# Mutating an antibody against a DUF6916 protein

The starting design is an antibody Fv that sits mainly against the strands of its target, a DUF6916 domain-containing protein from Acidobacteriota. All structures and binding effects here are computed, not measured.

Target: MPAPLTEEEFSKHQGTKFHARLDAYETDLDLTEVKGYSAGASEQSGMERFSVFFSGPGEPFLPQGIYQMSHERMGEFELFLVPIAGDEKAFRYEAVFNYFKSEPPAVAGGQVE

Starting design: VH: EVKLEESGGGLVQPGGSMKLSCVASRFPFWLYDINWVRQSPEKGLEWVAQIEPELGGYATHYAESVKGRFTISRDDSKSSVYLQMNNLRAEDTGIYYCTGLDFKNWGQGTLVTVSA VL: DIVMTQAAPSVPVTPGESVSISCRSSKSVRYLYHNDNLYWFLQRPGQSPQLLIYRAFPRHSGVPDRFSGSGSGTAFTLRISRVEAEDVGVYYCMQAAQNPFTFGAGTKLELK

Predicted complex (target, then binder):
Amino acid sequence: MPAPLTEEEFSKHQGTKFHARLDAYETDLDLTEVKGYSAGASEQSGMERFSVFFSGPGEPFLPQGIYQMSHERMGEFELFLVPIAGDEKAFRYEAVFNYFKSEPPAVAGGQVE
Amino acid sequence: EVKLEESGGGLVQPGGSMKLSCVASRFPFWLYDINWVRQSPEKGLEWVAQIEPELGGYATHYAESVKGRFTISRDDSKSSVYLQMNNLRAEDTGIYYCTGLDFKNWGQGTLVTVSA
Amino acid sequence: DIVMTQAAPSVPVTPGESVSISCRSSKSVRYLYHNDNLYWFLQRPGQSPQLLIYRAFPRHSGVPDRFSGSGSGTAFTLRISRVEAEDVGVYYCMQAAQNPFTFGAGTKLELK
Repeated sequence: MPAPLTEEEFSKHQGTKFHARLDAYETDLDLTEVKGYSAGASEQSGMERFSVFFSGPGEPFLPQGIYQMSHERMGEFELFLVPIAGDEKAFRYEAVFNYFKSEPPAVAGGQVE
Repeated sequence: EVKLEESGGGLVQPGGSMKLSCVASRFPFWLYDINWVRQSPEKGLEWVAQIEPELGGYATHYAESVKGRFTISRDDSKSSVYLQMNNLRAEDTGIYYCTGLDFKNWGQGTLVTVSA
Repeated sequence: DIVMTQAAPSVPVTPGESVSISCRSSKSVRYLYHNDNLYWFLQRPGQSPQLLIYRAFPRHSGVPDRFSGSGSGTAFTLRISRVEAEDVGVYYCMQAAQNPFTFGAGTKLELK
């Protein structure tokens, strides 16, 4: 039942909100883009490679870190988020995925242990 | 155009002190870790120090080789980072770069020569 | 400390050729379950390092798509297709998975 953390699964939820939390830092982020890297080298390596991009408000700013994420359909999971652009109106964040296609990451039973 | 510029390098005797500056322009300086990295023919590229942004409590981190001798600091109102270097040694000789925004931006470097 | 090893100190290449540069780490540079904190830089003669690839494979803005990164964990490769004269320089890998951040010794790309 847990959603796999794959390019395909994130793509289904583009335009939806994810809640991010780490200590005092908490906000809703919009999933704005899922970018795949389907170059032939990635296919030869057996690796799946993609980035997911989020947009958040100008306040609060989320510093780089490991955030507890929750989403209505994908459940709860951790992501390493990195701010890549922003100003007083909005910030943009990236999470980069690099994993073997035979072992995709997933949310285990709706619990992260 | 994001620009980082180092200054303050020069010739100094062993045991001496020197302060390097790094000034940023068009850079959301206050949001990011800033690092000093040095380069020498003998050791190549070597990470020296990092200072976290205000939101990270301005926490500082140092390579073991410089701990206790170097102090990194920042002044966000001036978009500047500093590296105070004390008790300098010959092995501290090199080109010193500041770098930020997840290592996307590097200055041109400032040369530090520690020689008798 | 994580030791970064670039086995080839130099690689000669003919213009238009493709080349691969290897980097190995003494410990995994995987950061959390989904990310590798592995960076590739080019340093051209007389210039500071410039970022090419961050976190194993994404290209920094403005980097041509003939540069590609691959690998995971402890073994990584930078591939340069259709090498051009402007690609001459020294290529460094760096890990930022744990302090101290560490660099490889570099691989010099030379045109024949």

Numbering is sequential along each chain, and residues without a heavy-chain or light-chain label belong to the target. CDR-L1 covers Ile66, Leu79 and Phe80 and hydrogen-bonds to exposed target backbone. In CDR-L2, light-chain Phe57 lies among Tyr37, Arg49, Phe50, Val96, Phe97 and Asn98. The heavy chain reaches Tyr25, Phe61, Pro83 and Phe91.

1. What does heavy-chain Leu101Gln do in CDR-H3, where the leucine has no lasting contact with the target? Predicted binding is about the same, so the starting design stays. The glutamine hydrogen-bonds to Gln64, but this may only repay the cost of taking both amides away from water.

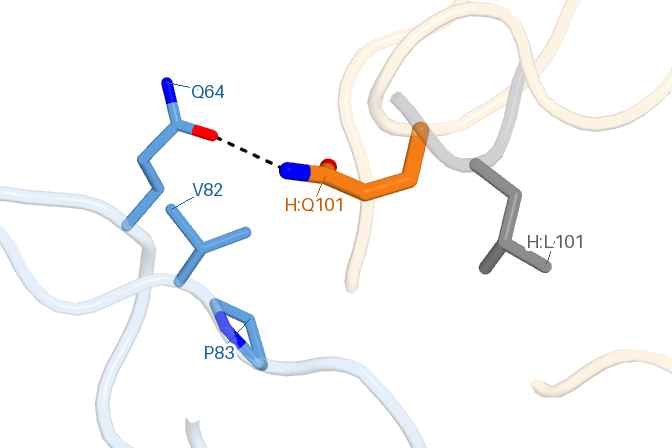
Heavy-chain Leu101Gln, with the old side chain gray, the new one orange, and target Gln64, Val82 and Pro83 blue. Dashes in these pictures mark polar contacts in a single prediction; the description keeps to bonds found in a majority of the models.

2. What follows from light-chain Leu32Ile, Tyr33Ala and His34Leu in CDR-L1? The original leucine touches Ile66 and Glu78 through Phe80, the tyrosine meets Leu5, Glu78 and Pro105, and the histidine hydrogen-bonds to the backbone of Phe80 and Val96. The set is predicted to diminish binding and is dropped. Isoleucine loses Glu78 and Leu79, alanine makes no stable contact, and the new leucine cannot form the histidine's side-chain bonds. The lost bonds and thinner packing may both matter.

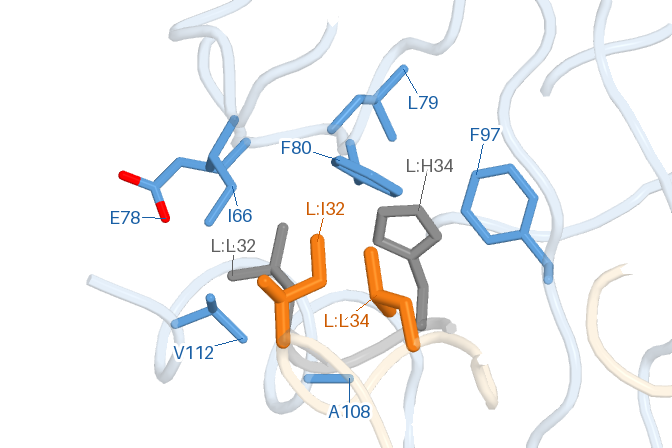
Light-chain His34Leu and Leu32Ile beside target Ile66, Glu78, Leu79, Phe80 and Phe97.

3. How do heavy-chain Tyr32Trp and Asp102Trp fare with light-chain Phe57Gln? The tyrosine hydrogen-bonds to the Pro83 backbone, the aspartate grazes Val82, and the phenylalanine fills the site between Tyr37 and Phe97. The predicted effect is strongly negative, and none is kept. The complex cannot be modelled with confidence, so the cause is uncertain: losing the phenyl ring and adding two bulky tryptophans are both candidates.

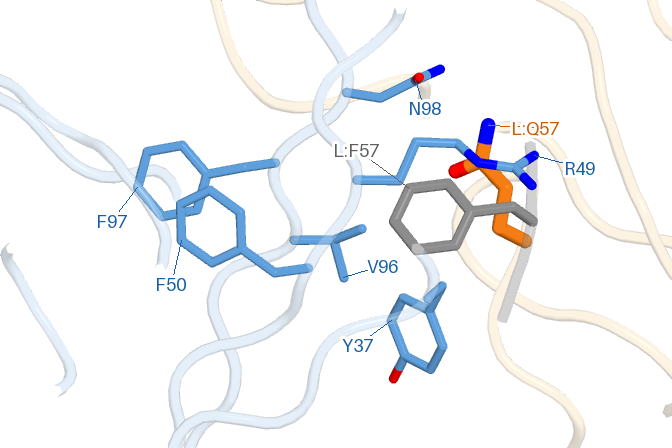
Light-chain Phe57Gln among target Tyr37, Arg49, Phe50 and Phe97.

4. What about light-chain Pro58Gln alone, replacing a CDR-L2 proline that rests on Val96? It is predicted to diminish binding sharply, so proline stays. No reliable binding arrangement emerges. Because proline restricts the backbone, it may shape the loop that presents light-chain Phe57 as well as offering Val96 a nonpolar surface.

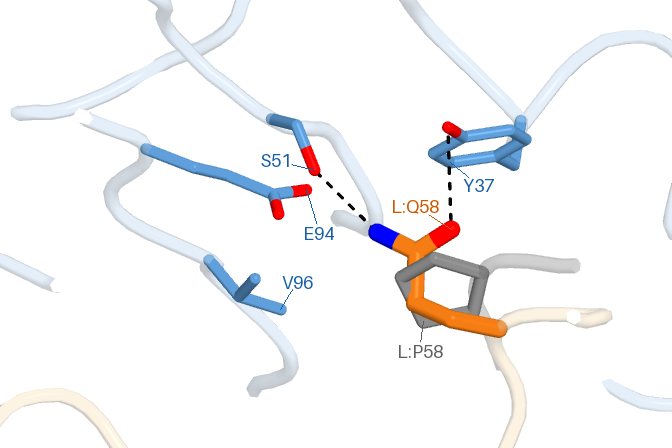
Light-chain Pro58Gln near target Tyr37, Ser51, Glu94 and Val96.

5. What happens with heavy-chain Leu31Ile plus light-chain Asn35Tyr and Phe57Gly? The leucine lies against Phe61 and Phe91, the asparagine against Phe80, and the phenylalanine in its site beside Tyr37. A large negative effect is predicted, and the set is discarded. The antibody's placement is too uncertain to show new contacts. Glycine removes the ring and could loosen CDR-L2, though the other mutations may contribute.

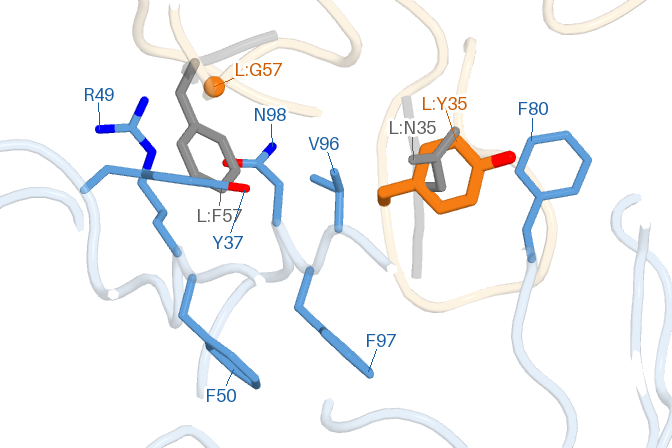
Light-chain Phe57Gly and Asn35Tyr with target Tyr37, Phe50, Phe80 and Val96.

6. How does CDR-L1 respond to light-chain Tyr31Leu, Tyr33Gly and His34Tyr? The first tyrosine covers Ile66 and Phe80, the second touches Leu5, Glu78 and Pro105, and the histidine bridges the Phe80 and Val96 backbones. The predicted effect is neutral, and the starting design remains. Leucine keeps Phe80, while glycine only brushes Tyr99. The new tyrosine hydrogen-bonds to the backbone of Glu78 and Phe80 and contacts Leu79, Phe97, Tyr99 and Pro105, perhaps making up for the ring removed next door.

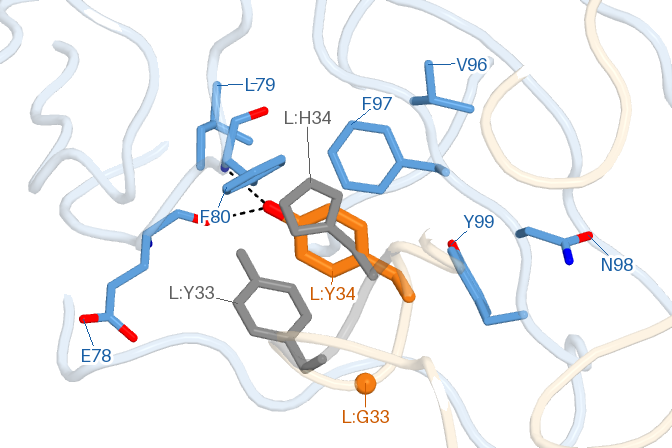
Light-chain His34Tyr and Tyr33Gly beside target Glu78, Phe80, Phe97 and Tyr99.

7. What comes of reversing a CDR-H3 charge with heavy-chain Asp102Arg, where the aspartate scarcely reaches Val82? The mutation is predicted to diminish binding and is left behind. Arginine lies against Val82 and Ile84 and hydrogen-bonds to the Pro83 backbone. These added contacts do not explain the result, although partly burying a charge beside nonpolar residues may be costly.

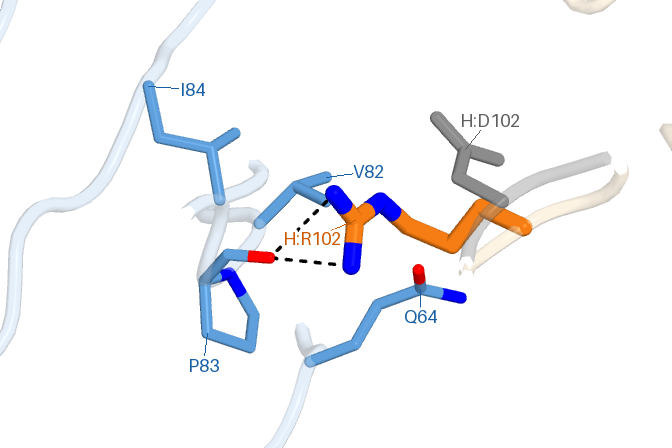
Heavy-chain Asp102Arg near target Gln64, Val82, Pro83 and Ile84.

8. What is the effect of heavy-chain Leu55Met with light-chain Tyr54Arg and Phe57Asn? The leucine touches Phe61 and bonds through its backbone to Tyr25, the framework tyrosine hydrogen-bonds to Glu94, and the phenylalanine sits against Phe50 and its neighbours. Together they are predicted to diminish binding greatly, and none survives. There is no trustworthy model of the new contacts. Losing the phenyl ring is again a plausible cause, but it is not isolated.

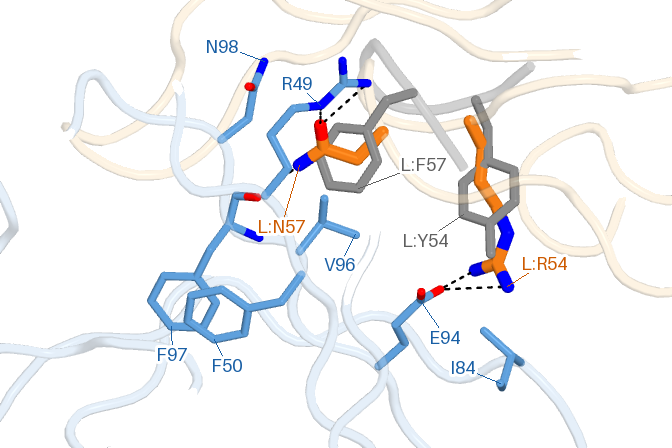
Light-chain Phe57Asn and Tyr54Arg with target Arg49, Phe50, Glu94 and Val96.

9. Where do light-chain Arg30Lys, Tyr31Leu and Tyr33Gly lead? The arginine hydrogen-bonds to the Asn98 backbone, the first tyrosine touches Ile66 and Phe80, and the second meets Leu5, Glu78 and Pro105. The combination is predicted to boost binding and becomes the best design so far. Lysine preserves the Asn98 bond, leucine retains Phe80, glycine skims Tyr99 and Pro105, and light-chain His34 gains contact with Pro105. A less bulky loop may settle better, but trial 6 shares both tyrosine replacements, so any benefit seems to depend on the neighbouring residues.

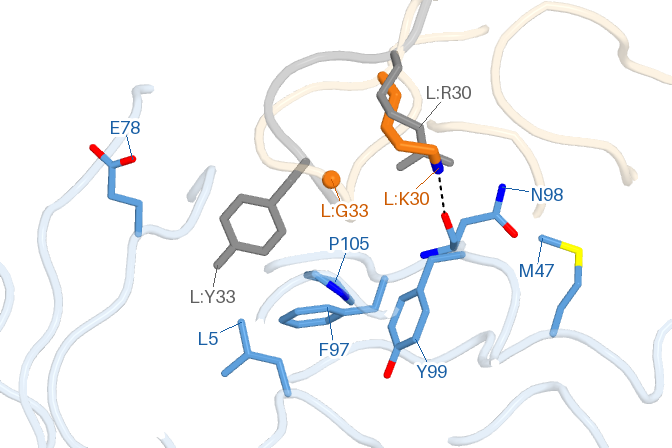
Light-chain Tyr33Gly and Arg30Lys near target Leu5, Glu78, Asn98 and Pro105.

10. What does light-chain Asn35Val do to this new design, in which the asparagine leans on Phe80? Its predicted effect is positive, and it is carried forward. Valine touches both Phe80 and Val96. As the only mutation it earns the credit, probably because a compact hydrocarbon suits these nonpolar neighbours better than an amide does.

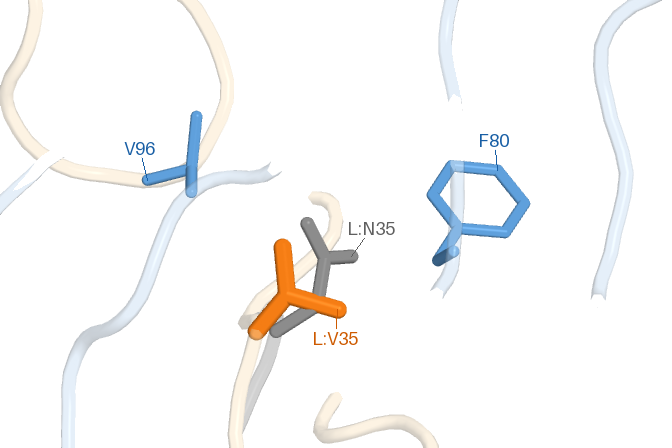
Light-chain Asn35Val beside target Phe80 and Val96.

11. How do heavy-chain Asp33Phe and Glu54Lys combine with light-chain His34Tyr? Neither acidic residue has a persistent target contact, while the histidine touches Phe97 and Pro105 and bonds to the Phe80 and Val96 backbones. The trio is predicted to boost binding, and all three join the best design so far. Phenylalanine grazes Gln64, and lysine finds no stable partner. Tyrosine bonds to the Glu78 and Phe80 backbones and adds packing against Leu79 and Tyr99. Its longer reach is a plausible explanation, but the heavy-chain changes, including their shift in charge, could also matter.

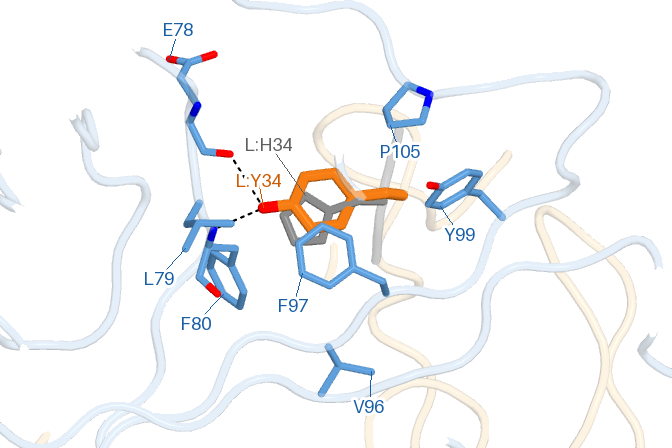
Light-chain His34Tyr among target Glu78, Leu79, Phe80, Tyr99 and Pro105.

12. What results from heavy-chain Tyr32Phe with light-chain Leu31Tyr and Asn37Met? The heavy-chain tyrosine now lacks a lasting contact, the leucine rests on Phe80, and the asparagine just reaches that same ring. The predicted effect is negative, so the trial 11 design stands. Phenylalanine meets Pro83, the restored tyrosine covers Ile66 and Phe80, and methionine also lies on Phe80. Light-chain Arg55 gains Val82 and a salt bridge to Glu94, but light-chain Leu32 loses Leu79. Extra bulk around Phe80 may displace CDR-L1.

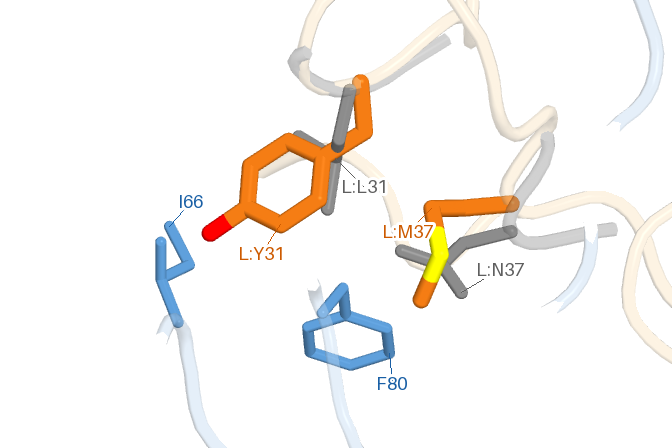
Light-chain Leu31Tyr and Asn37Met beside target Ile66 and Phe80.

13. What do heavy-chain Gly56Asp and Leu101Gln and light-chain Ala96Thr do at positions with no regular target contact? They leave predicted binding essentially unchanged and are not adopted. Aspartate touches Pro63, glutamine brushes Gln64, Val82 and Pro83, and threonine in CDR-L3 remains unengaged. Heavy-chain Tyr32 regains Pro83. These contacts may be too peripheral to matter.

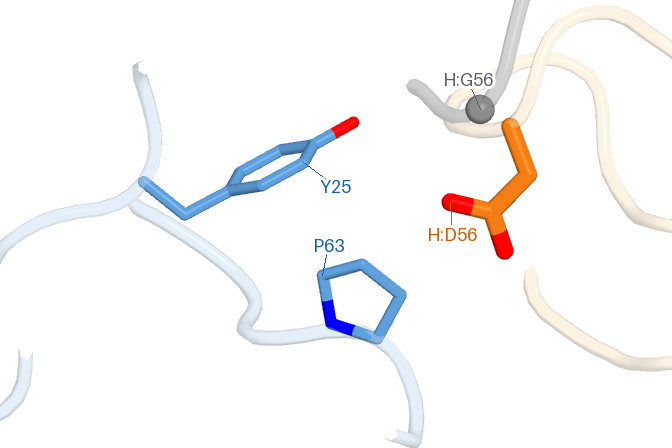
Heavy-chain Gly56Asp near target Tyr25 and Pro63.

14. How does the design respond to heavy-chain Lys104Glu with light-chain Lys30Tyr and Phe57Tyr? The heavy-chain lysine grazes Ile84, the light-chain lysine bonds to the Asn98 backbone, and the phenylalanine occupies its site by Phe50. The set is predicted to diminish binding steeply and is dropped. Glutamate has no stable contact, and light-chain Tyr30 only skims Asn98, Tyr99 and Phe100, without the lysine's bond. Light-chain Tyr57 stays in the site and hydrogen-bonds to the Phe50 and Phe97 backbones. Burying its hydroxyl may cost more than those bonds return, or losing the lysines may be responsible.

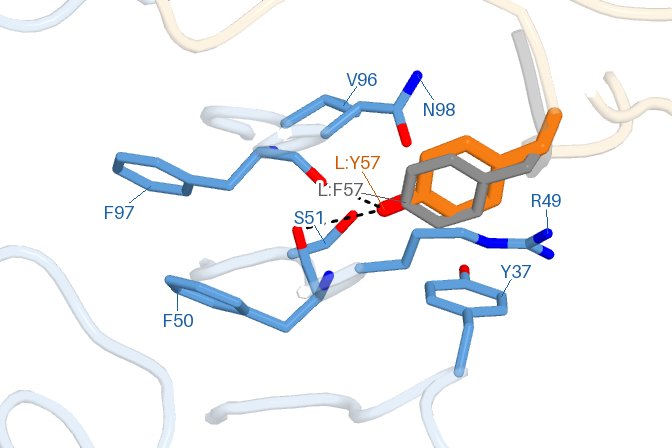
Light-chain Phe57Tyr among target Tyr37, Arg49, Phe50 and Phe97.

15. What follows from heavy-chain Ile34Met and Lys54Glu with light-chain Asn37Met? Neither heavy-chain residue holds a target contact, and the asparagine lightly touches Phe80. Little change in binding is predicted, so the best design so far stays. The heavy-chain replacements remain unengaged, while light-chain Met37 settles against Phe80. Contacts appear elsewhere with Phe61, Val82 and Pro83, without evident benefit. The result suggests that heavy-chain Lys54 is dispensable, unless the other mutations offset its loss.

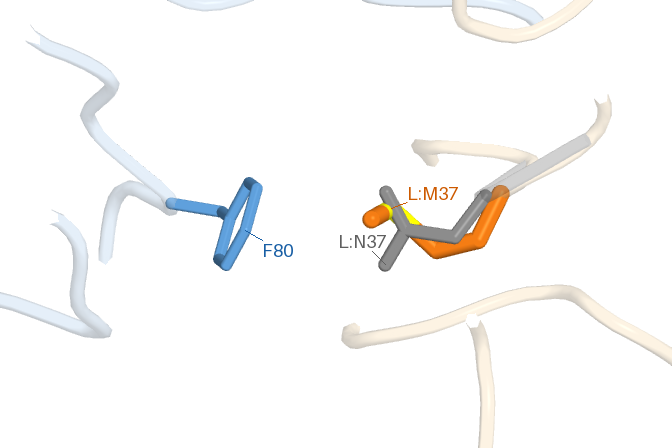
Light-chain Asn37Met beside target Phe80.

The overall best design comes from trial 11. It carries heavy-chain Asp33Phe and Glu54Lys, together with light-chain Arg30Lys, Tyr31Leu, Tyr33Gly, His34Tyr and Asn35Val. These are predicted to boost binding greatly over the start, and the interface is modelled with confidence.

Final design: VH: EVKLEESGGGLVQPGGSMKLSCVASRFPFWLYFINWVRQSPEKGLEWVAQIEPKLGGYATHYAESVKGRFTISRDDSKSSVYLQMNNLRAEDTGIYYCTGLDFKNWGQGTLVTVSA VL: DIVMTQAAPSVPVTPGESVSISCRSSKSVKLLGYVDNLYWFLQRPGQSPQLLIYRAFPRHSGVPDRFSGSGSGTAFTLRISRVEAEDVGVYYCMQAAQNPFTFGAGTKLELK

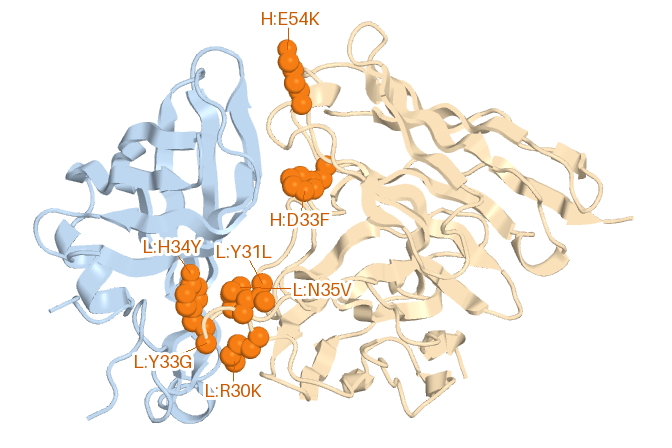
The whole final complex, with the target pale blue, the binder pale orange, and side chains that differ from the start as orange spheres.

The predictions favor an interface carried mainly by the light chain. In CDR-L1, they favor moderately sized nonpolar side chains, light-chain Leu31, Leu32 and Val35, over Ile66, Leu79, Phe80 and Val96. They also favor hydrogen-bond donors that reach target backbone: light-chain Lys30 for Asn98, and light-chain Tyr34, next to a glycine, for Glu78 and Phe80. Of these choices, only the valine is tested alone.

In CDR-L2, the predictions favor keeping the plain aromatic ring of light-chain Phe57 and the rigid light-chain Pro58. Every trial replacing either has a strongly negative predicted effect, although the phenylalanine never changes by itself. Heavy-chain Leu31 and Leu55 supply nonpolar support at Phe61, while light-chain Asp36 and Tyr54 hydrogen-bond to Asn98 and Glu94, respectively.

The predictions disfavor arginine at heavy-chain position 102 and, less certainly, stripping hydrogen bonds from CDR-L1 or crowding Phe80. Extra contacts alone are a poor guide, since several trials add them with no gain in predicted binding.